# Reshaping a minibinder against a Ravarandavirus DUF4326 protein

A phenylalanine on a helix of the target, a DUF4326 domain-containing protein from Ravarandavirus, forms a meeting point for two helices and a loop of the starting binder, a 92-residue miniprotein. All structures and outcomes described here come from computation, and none has been checked by experiment.

Target sequence: MQPPIIIASQRNLSPLLGYTDVRCDRASVLGNPFELTHESQRPQVCAAYKDYFGRNLVASIFTPGEPVKVGSYGLQIARTFKNPTPQQFVAELNRLYDLALSGVKLRLLCWCKPLPCHVDTIQEYLLFSIGYKVEIAPCQIKLF

Starting binder: MKFKKLTDEEILELVREFIRRFLEVVEETEDFSEEDRDEKLARHLSRLVDLFQRAKRNGYNPRVVRKIKINIIAIAFYYWDDLDPVRDFLNQ

Folding the sequences together gives this model.
Amino acid sequence: MQPPIIIASQRNLSPLLGYTDVRCDRASVLGNPFELTHESQRPQVCAAYKDYFGRNLVASIFTPGEPVKVGSYGLQIARTFKNPTPQQFVAELNRLYDLALSGVKLRLLCWCKPLPCHVDTIQEYLLFSIGYKVEIAPCQIKLF
Amino acid sequence: MKFKKLTDEEILELVREFIRRFLEVVEETEDFSEEDRDEKLARHLSRLVDLFQRAKRNGYNPRVVRKIKINIIAIAFYYWDDLDPVRDFLNQ
Repeated sequence: MQPPIIIASQRNLSPLLGYTDVRCDRASVLGNPFELTHESQRPQVCAAYKDYFGRNLVASIFTPGEPVKVGSYGLQIARTFKNPTPQQFVAELNRLYDLALSGVKLRLLCWCKPLPCHVDTIQEYLLFSIGYKVEIAPCQIKLF
Repeated sequence: MKFKKLTDEEILELVREFIRRFLEVVEETEDFSEEDRDEKLARHLSRLVDLFQRAKRNGYNPRVVRKIKINIIAIAFYYWDDLDPVRDFLNQ
């Protein structure tokens, strides 16, 4: 069975039959605002993106507002960052959600894999949102 | 909440009210034990899931039902660790 949502690096990308490629780098409103200036920052950048991601989700539920402020994380902000509103951010997530729910297989594109990156959060959210269960965890961590 | 025939706008506002209450409980329980916090958050999230199921059963506009579902998914994902049971309820 092909997994419904996978991640690939754009570095040396080869065509993959059966998957729809989706850019999740800074060409996308889902792009990571935080630059990785040193490899040691990678956990901090990934954690900051996950918090930023969640803040967009929550803010989008209420009346449209300003873009989520990214300056409070203490990280360098990329010049090419699009600075979307929560509504723009979630509109792209909802587009991907609808595609995945309809059975379209998605390949989310980044520049960082196999290293941890912001697209891990996007994949996790989309798998959760469509009700996909991750079956192969050798070490289960569940509330129940 | 008793489920009367609400307009689309009224049910969406009710969902926002339930979400505001959930967010208040998140703050109120910051210093609670994990078990006590989980129990309290689960109760409020269950009310949201119940509202979704009732809207679905009562034939509300599919776009409204989808918006309710997405909003519940958003707060479940952001605030609740390992929400397999919530996913199961939302996808029934």

That phenylalanine is the target's Phe128. The binder's third helix lies between it and the target's Leu57, while the first helix covers Ile61 and Phe62. Each round makes swaps in the binder and compares the result with the parent sequence, the best design so far.

## Tyrosine in place of Phe77

Tyrosine in place of Phe77 is predicted to be very harmful. In the parent, this third-helix ring nestles against the target's Phe53, Glu124, Tyr125 and Phe128, whereas the variant cannot be placed with confidence. The pocket may lack room or a partner for the added hydroxyl.

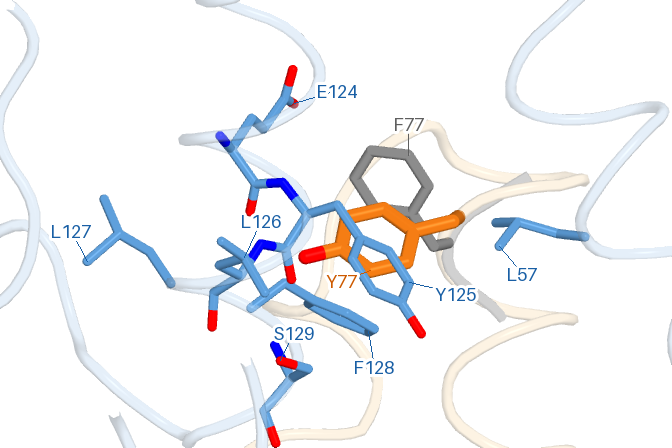
Tyrosine in place of Phe77, laid onto the earlier pose near the target's Glu124, Tyr125 and Phe128, with the old side chain gray, the new one orange and target residues blue. Here and below, any dashes link polar atoms that lie close in one sampled model; the description keeps to bonds found in a majority of the models.

## Phenylalanine in place of Arg20, arginine in place of Leu23, tyrosine in place of Asp88

This variant is far less likely to bind, by the model. Arg20 and Leu23 of the first helix rest on the target's Phe62, and Asp88 of the fourth forms a salt bridge with its Lys133. The swaps put charge at a hydrophobic contact and remove that ion pair, but no reliable complex emerges to show which matters.

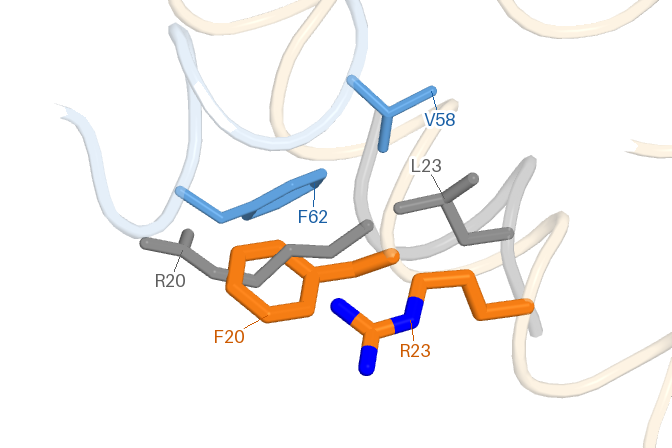
Phenylalanine at 20 and arginine at 23, with the target's Val58 and Phe62.

## Phenylalanine in place of Pro85

Phenylalanine in place of Pro85 is predicted to be helpful, and joins the parent sequence. Neither residue touches the target steadily from this spot early in the fourth helix, though the binder's Arg16 gains a contact with the target's Ile61. The benefit may be indirect, perhaps through a change in local backbone geometry.

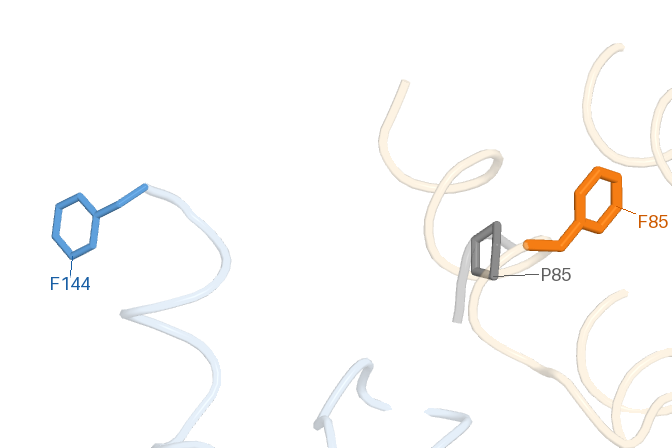
Phenylalanine in place of Pro85, with the target's Phe144.

## Serine in place of Asp82, proline in place of Leu83, tyrosine in place of Phe89

Together these swaps make the design more likely to bind, by the model, and all are kept. In the loop before the fourth helix, Ser82 reaches the target's Phe128, as aspartate did not, and Pro83 preserves leucine's contact with that ring. Position 89 still has no steady partner.

The binder's Asp81 gains a salt bridge to the target's Lys50, although it also nears the like-charged Glu124, and the binder's Arg87 hydrogen-bonds to the backbone of the target's Tyr132. A stiffer, less acidic loop may sit better here, but no single swap can be credited.

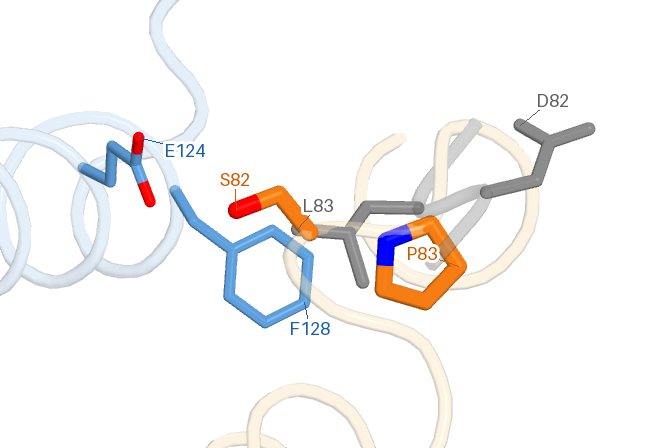
Serine at 82 and proline at 83, with the target's Glu124 and Phe128.

## Glycine in place of Ala74

The model predicts glycine in place of Ala74 to be helpful, and it is carried forward. The third-helix alanine presses on the target's Leu57, while glycine only grazes Gly54, Leu57 and Val58. The binder shifts, gaining contacts from Val15 and Arg16 to the target's Ile61 and from Ile19 to Val58. It gives up those from Ile19 to Ile61 and Leu23 to Phe62, along with Arg66's salt bridge to the target's Asp98. Glycine usually destabilizes a helix, but losing the methyl group may let these surfaces settle together better.

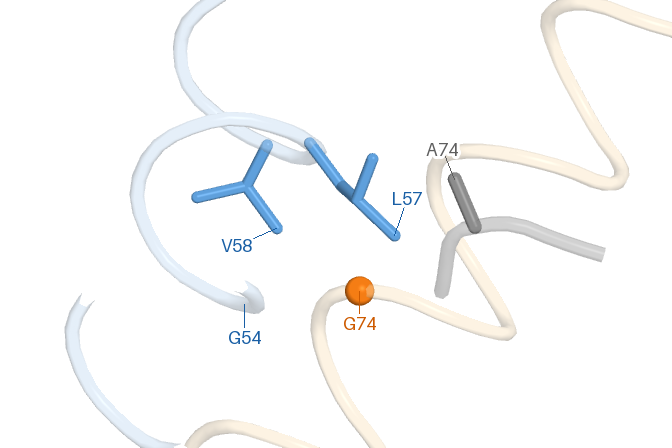
Glycine in place of Ala74, with the target's Gly54, Leu57 and Val58.

## Methionine in place of Arg87, valine in place of Leu90

This pair is predicted to be strongly harmful. Both original fourth-helix residues lean on the target's Phe128. Methionine keeps that contact and adds Lys133, but the shorter valine loses touch, and the binder's Ile73 leaves the target's Leu57. A new hydrogen bond from the binder's Asn91 to the Phe128 backbone apparently cannot offset the thinner packing.

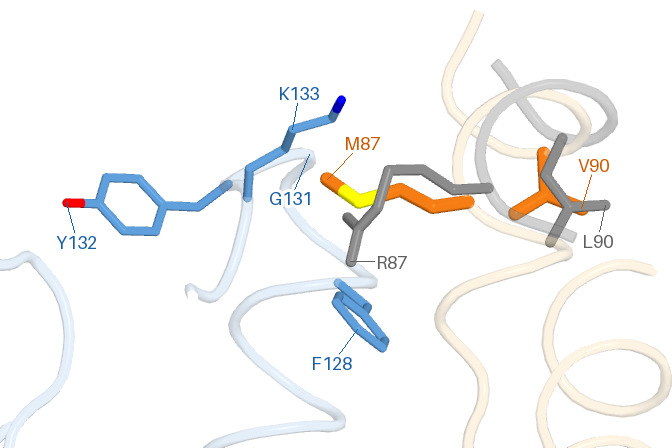
Methionine at 87 and valine at 90, with the target's Phe128 and Lys133.

## Phenylalanine in place of Ile19, asparagine in place of Ser82, methionine in place of Asp84

By the model, these swaps leave the design much less likely to bind. Ile19 spans the target's Val58 and Phe62, but phenylalanine reaches only Phe62. Position 82 trades a faint contact with the target's Glu124 for one with Ala137, and Met84 removes a charge clash with Glu124 while merely brushing Phe128 and Val134. The binder's Ile73 and Pro83 lose their hold on Leu57 and Phe128 respectively, so scattered packing losses may outweigh the electrostatic relief.

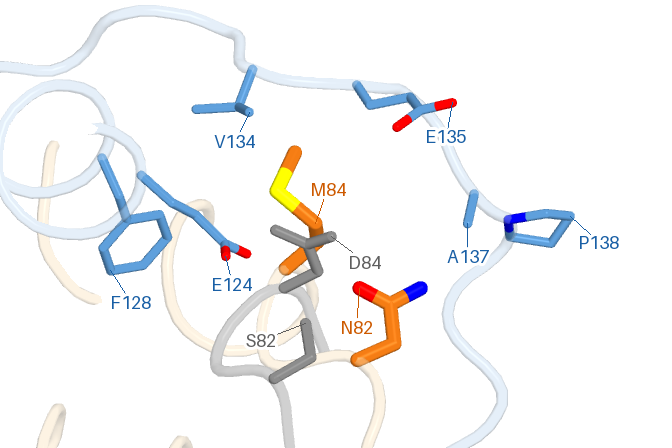
Asparagine at 82 and methionine at 84, with the target's Glu124, Phe128, Val134 and Ala137.

## Glutamate in place of Lys40

Glutamate in place of Lys40 is predicted to be harmless, but brings no clear gain and is not kept. Neither side chain engages the target from this second-helix position, which probably explains why a charge reversal is tolerated. The binder's Asp50 picks up a contact with the target's Phe144.

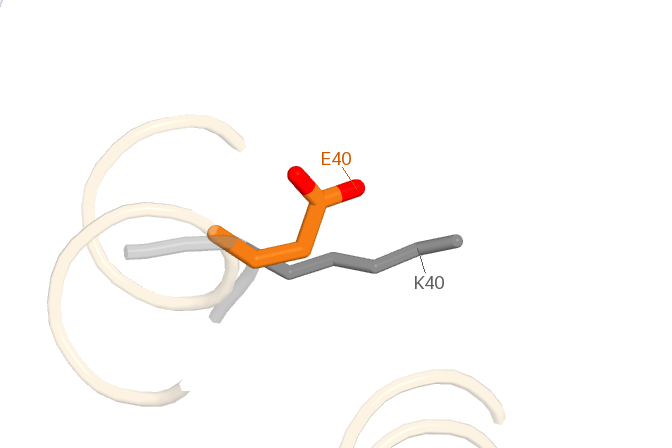
Glutamate in place of Lys40, with no target residue close enough to be drawn.

## Threonine in place of Ile73, glutamate in place of Phe77, phenylalanine in place of Leu90

The combination is predicted to be severely harmful. In the parent, Ile73 lies against the target's Leu57, Tyr125 and Phe128, Phe77 occupies the neighbouring pocket, and Leu90 covers Phe128. The variant has no dependable binding position. Making the hydrophobic centre polar, with a carboxylate near the target's Glu124, is a plausible cause, though the bulkier residue at 90 may contribute.

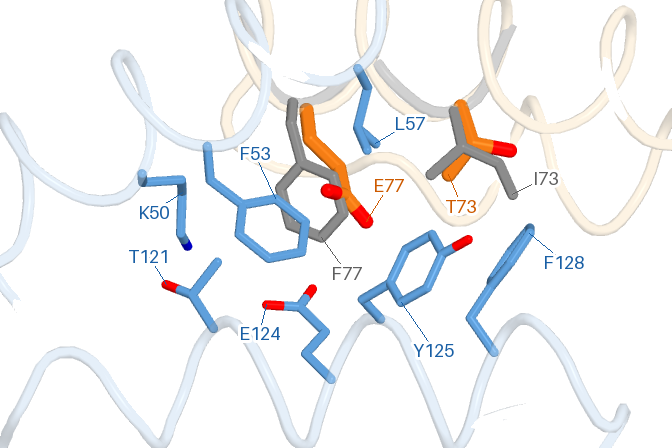
Threonine at 73 and glutamate at 77, laid onto the earlier pose near the target's Phe53, Leu57, Glu124, Tyr125 and Phe128.

## Leucine in place of Ile70

With leucine in place of Ile70, the design is less likely to bind, by the model. This third-helix position keeps its contact with the target's Leu57 and adds Val90, but the binder's Lys69 loses a hydrogen bond to the backbone of the target's Ser129. The two residues are isomers, so the site appears sensitive to where the side chain branches.

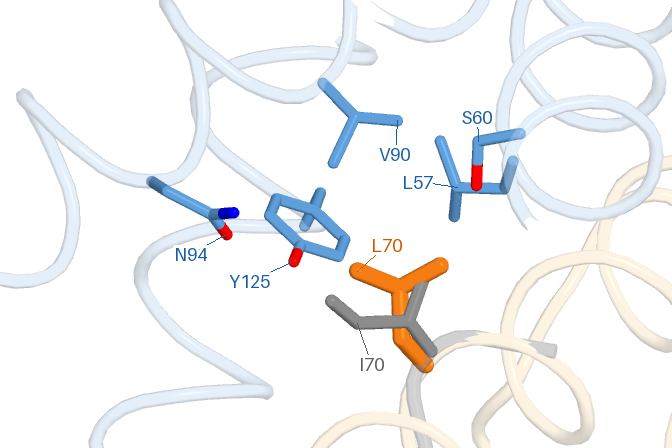
Leucine in place of Ile70, with the target's Leu57 and Val90.

## Methionine in place of Ile75

Methionine in place of Ile75 is predicted to be harmless, and the parent stays unchanged. Either side chain only skims the target's Val58, suggesting a forgiving edge position on the third helix. The binder's Ser82 gains a hydrogen bond to the target's Glu124, while Phe77 loses contact with Lys50.

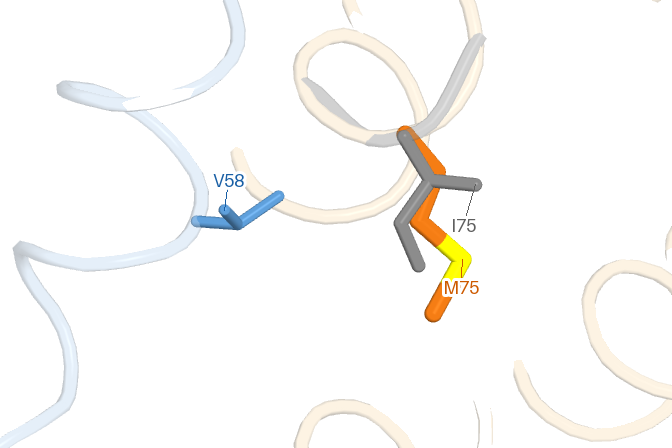
Methionine in place of Ile75, with the target's Val58.

## Phenylalanine in place of Arg66, phenylalanine in place of Asp81, leucine in place of Pro83

The model makes this variant far less likely to bind. Arg66, on the third helix, hydrogen-bonds to the target's Asn94 and Tyr125 and lies against Tyr97. Phenylalanine touches Asn94 and Tyr97 but cannot supply those bonds. In the loop, position 81 loses its backbone hydrogen bond to the target's Lys50, and position 83 leaves Phe128. The binder shifts, and its new contacts seem a poor exchange for these anchors.

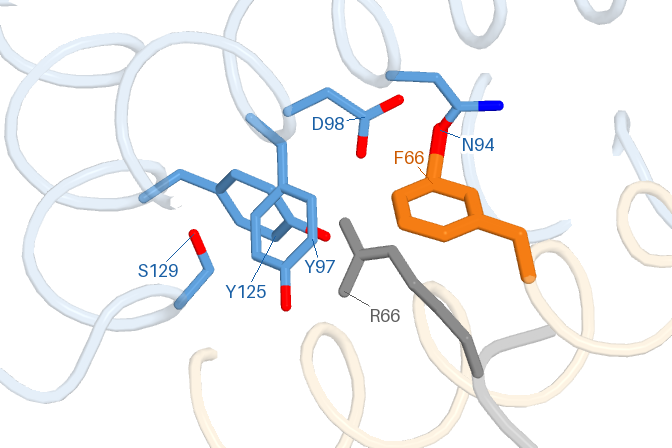
Phenylalanine in place of Arg66, with the target's Asn94, Tyr97 and Tyr125.

## Isoleucine in place of Arg20, tyrosine in place of Asn71, valine in place of Arg87

These swaps are predicted to be very harmful. Positions 20 and 87 still meet the target's Phe62 and Phe128 respectively, and Tyr71 packs against Ile61, which asparagine hardly reaches. Despite gains elsewhere, the binder's Val15 and Ile19 lose the target's Ile61 and Val58, and Arg66 exchanges its bond to Tyr125 for a salt bridge to Asp98. The large tyrosine may displace the first helix, though its effect is not isolated.

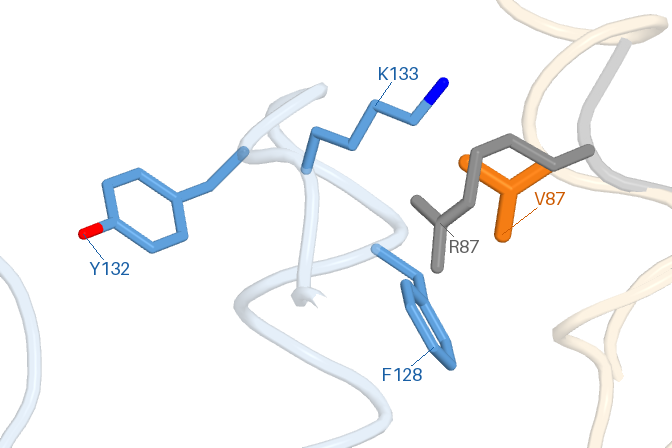
Valine in place of Arg87, with the target's Phe128, Tyr132 and Lys133.

## Asparagine in place of Arg66

Asparagine in place of Arg66 is predicted to be harmful. Arginine's bonds to the target's Asn94 and Tyr125 and its packing on Tyr97 dwindle to a glancing contact with Asn94. Asparagine can form hydrogen bonds, but is probably too short to do so here.

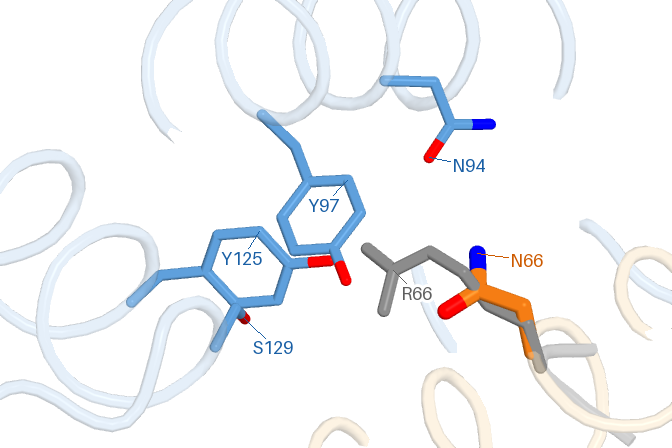
Asparagine in place of Arg66, with the target's Asn94, Tyr97 and Tyr125.

## Leucine in place of Arg66

Leucine in place of Arg66 makes the design much less likely to bind, by the model. It rests on the target's Asn94 but loses Tyr97 and both hydrogen bonds. Taken with asparagine, this suggests that the position needs both reach and a polar tip.

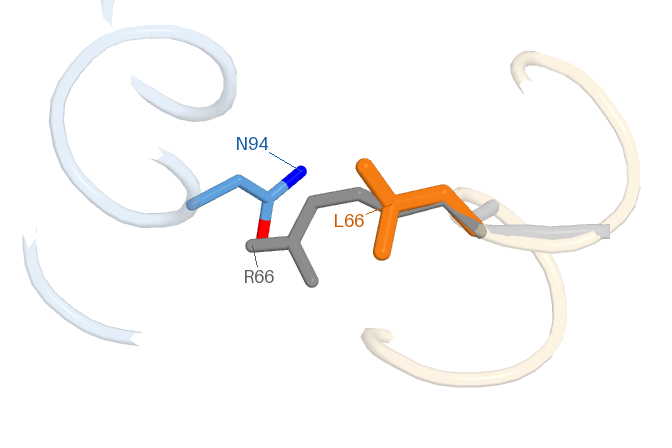
Leucine in place of Arg66 near the target's Asn94, with the old binder laid onto the new pose.

## Glutamine in place of Phe77

The model predicts glutamine in place of Phe77 to be highly harmful. The ring contacts the target's Lys50, Phe53, Thr121, Glu124 and Tyr125, whereas glutamine meets only Gly54, and the binder's Asp81 loses its backbone bond to Lys50. As with tyrosine and glutamate, a polar group seems ill suited to this pocket.

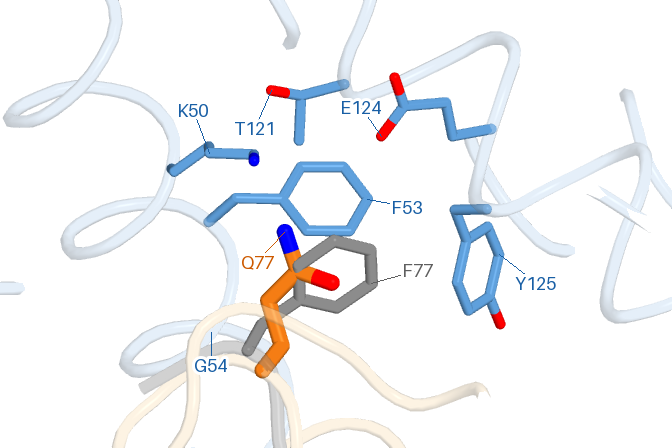
Glutamine in place of Phe77, with the target's Lys50, Phe53, Gly54, Thr121, Glu124 and Tyr125.

## Glycine in place of Ser46, glutamate in place of Tyr78

This pair is predicted to be helpful and is retained. On the second helix, Gly46 lightly touches the target's Leu143 and Phe144, where serine has no steady contact. On the third, Tyr78 lies against the target's Asp51, Gly54 and Arg55, while glutamate keeps Arg55 but brings a like charge near Asp51. The binder's Ser82 gains a hydrogen bond to the target's Glu124. Room for the target's tail or attraction to Arg55 could contribute, but the contacts give no clear explanation.

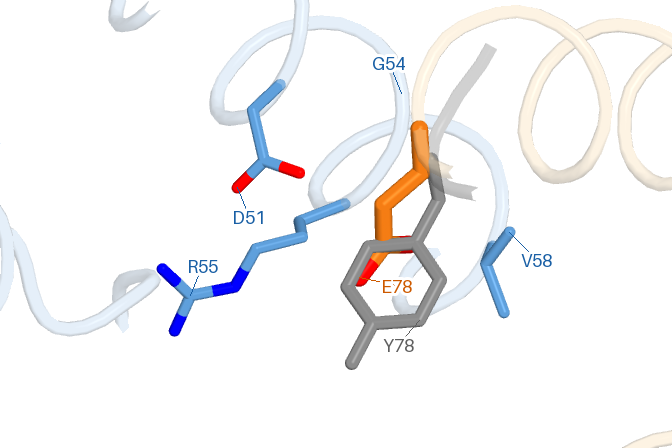
Glutamate in place of Tyr78, with the target's Asp51, Gly54 and Arg55.

## The final design and what the target favors

The best design carries Gly46, Gly74, Glu78, Ser82, Pro83, Phe85 and Tyr89. By the model, it is far more likely to bind than the starting sequence, and its interface is confidently predicted.

Final binder: MKFKKLTDEEILELVREFIRRFLEVVEETEDFSEEDRDEKLARHLGRLVDLFQRAKRNGYNPRVVRKIKINIIGIAFEYWDSPDFVRDYLNQ

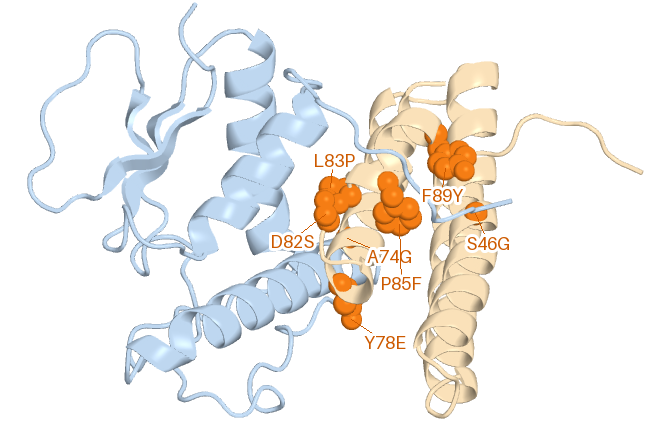
The final complex, with the target pale blue, the binder pale orange and side chains that differ from the start as orange spheres.

The predictions favor a binder anchored by its third helix. They call for phenylalanine at 77 in the pocket by the target's Phe53 and Tyr125, isoleucine at 70 and a hydrophobic residue at 73 against Leu57, and glycine at 74. Arginine at 66 supplies the long, polar side chain suited to the target's Asn94 and Tyr97.

Around this core, the modelled interface uses the binder's first helix, notably Val15, Arg16 and Ile19, to cover the target's Val58, Ile61 and Phe62. The binder's Pro83, Arg87 and Leu90 surround Phe128, while Leu45, Val49, Trp80, Phe85 and Tyr89 meet the target's hydrophobic tail of Ile141, Leu143 and Phe144. Most of these positions are not tested singly, so their preferences are less certain.

Binder positions 40 and 75 appear tolerant. The predictions argue against polar groups at 77, shorter side chains at 66, leucine at 70, and combinations that loosen the packing on the target's Leu57, Val58 or Phe128.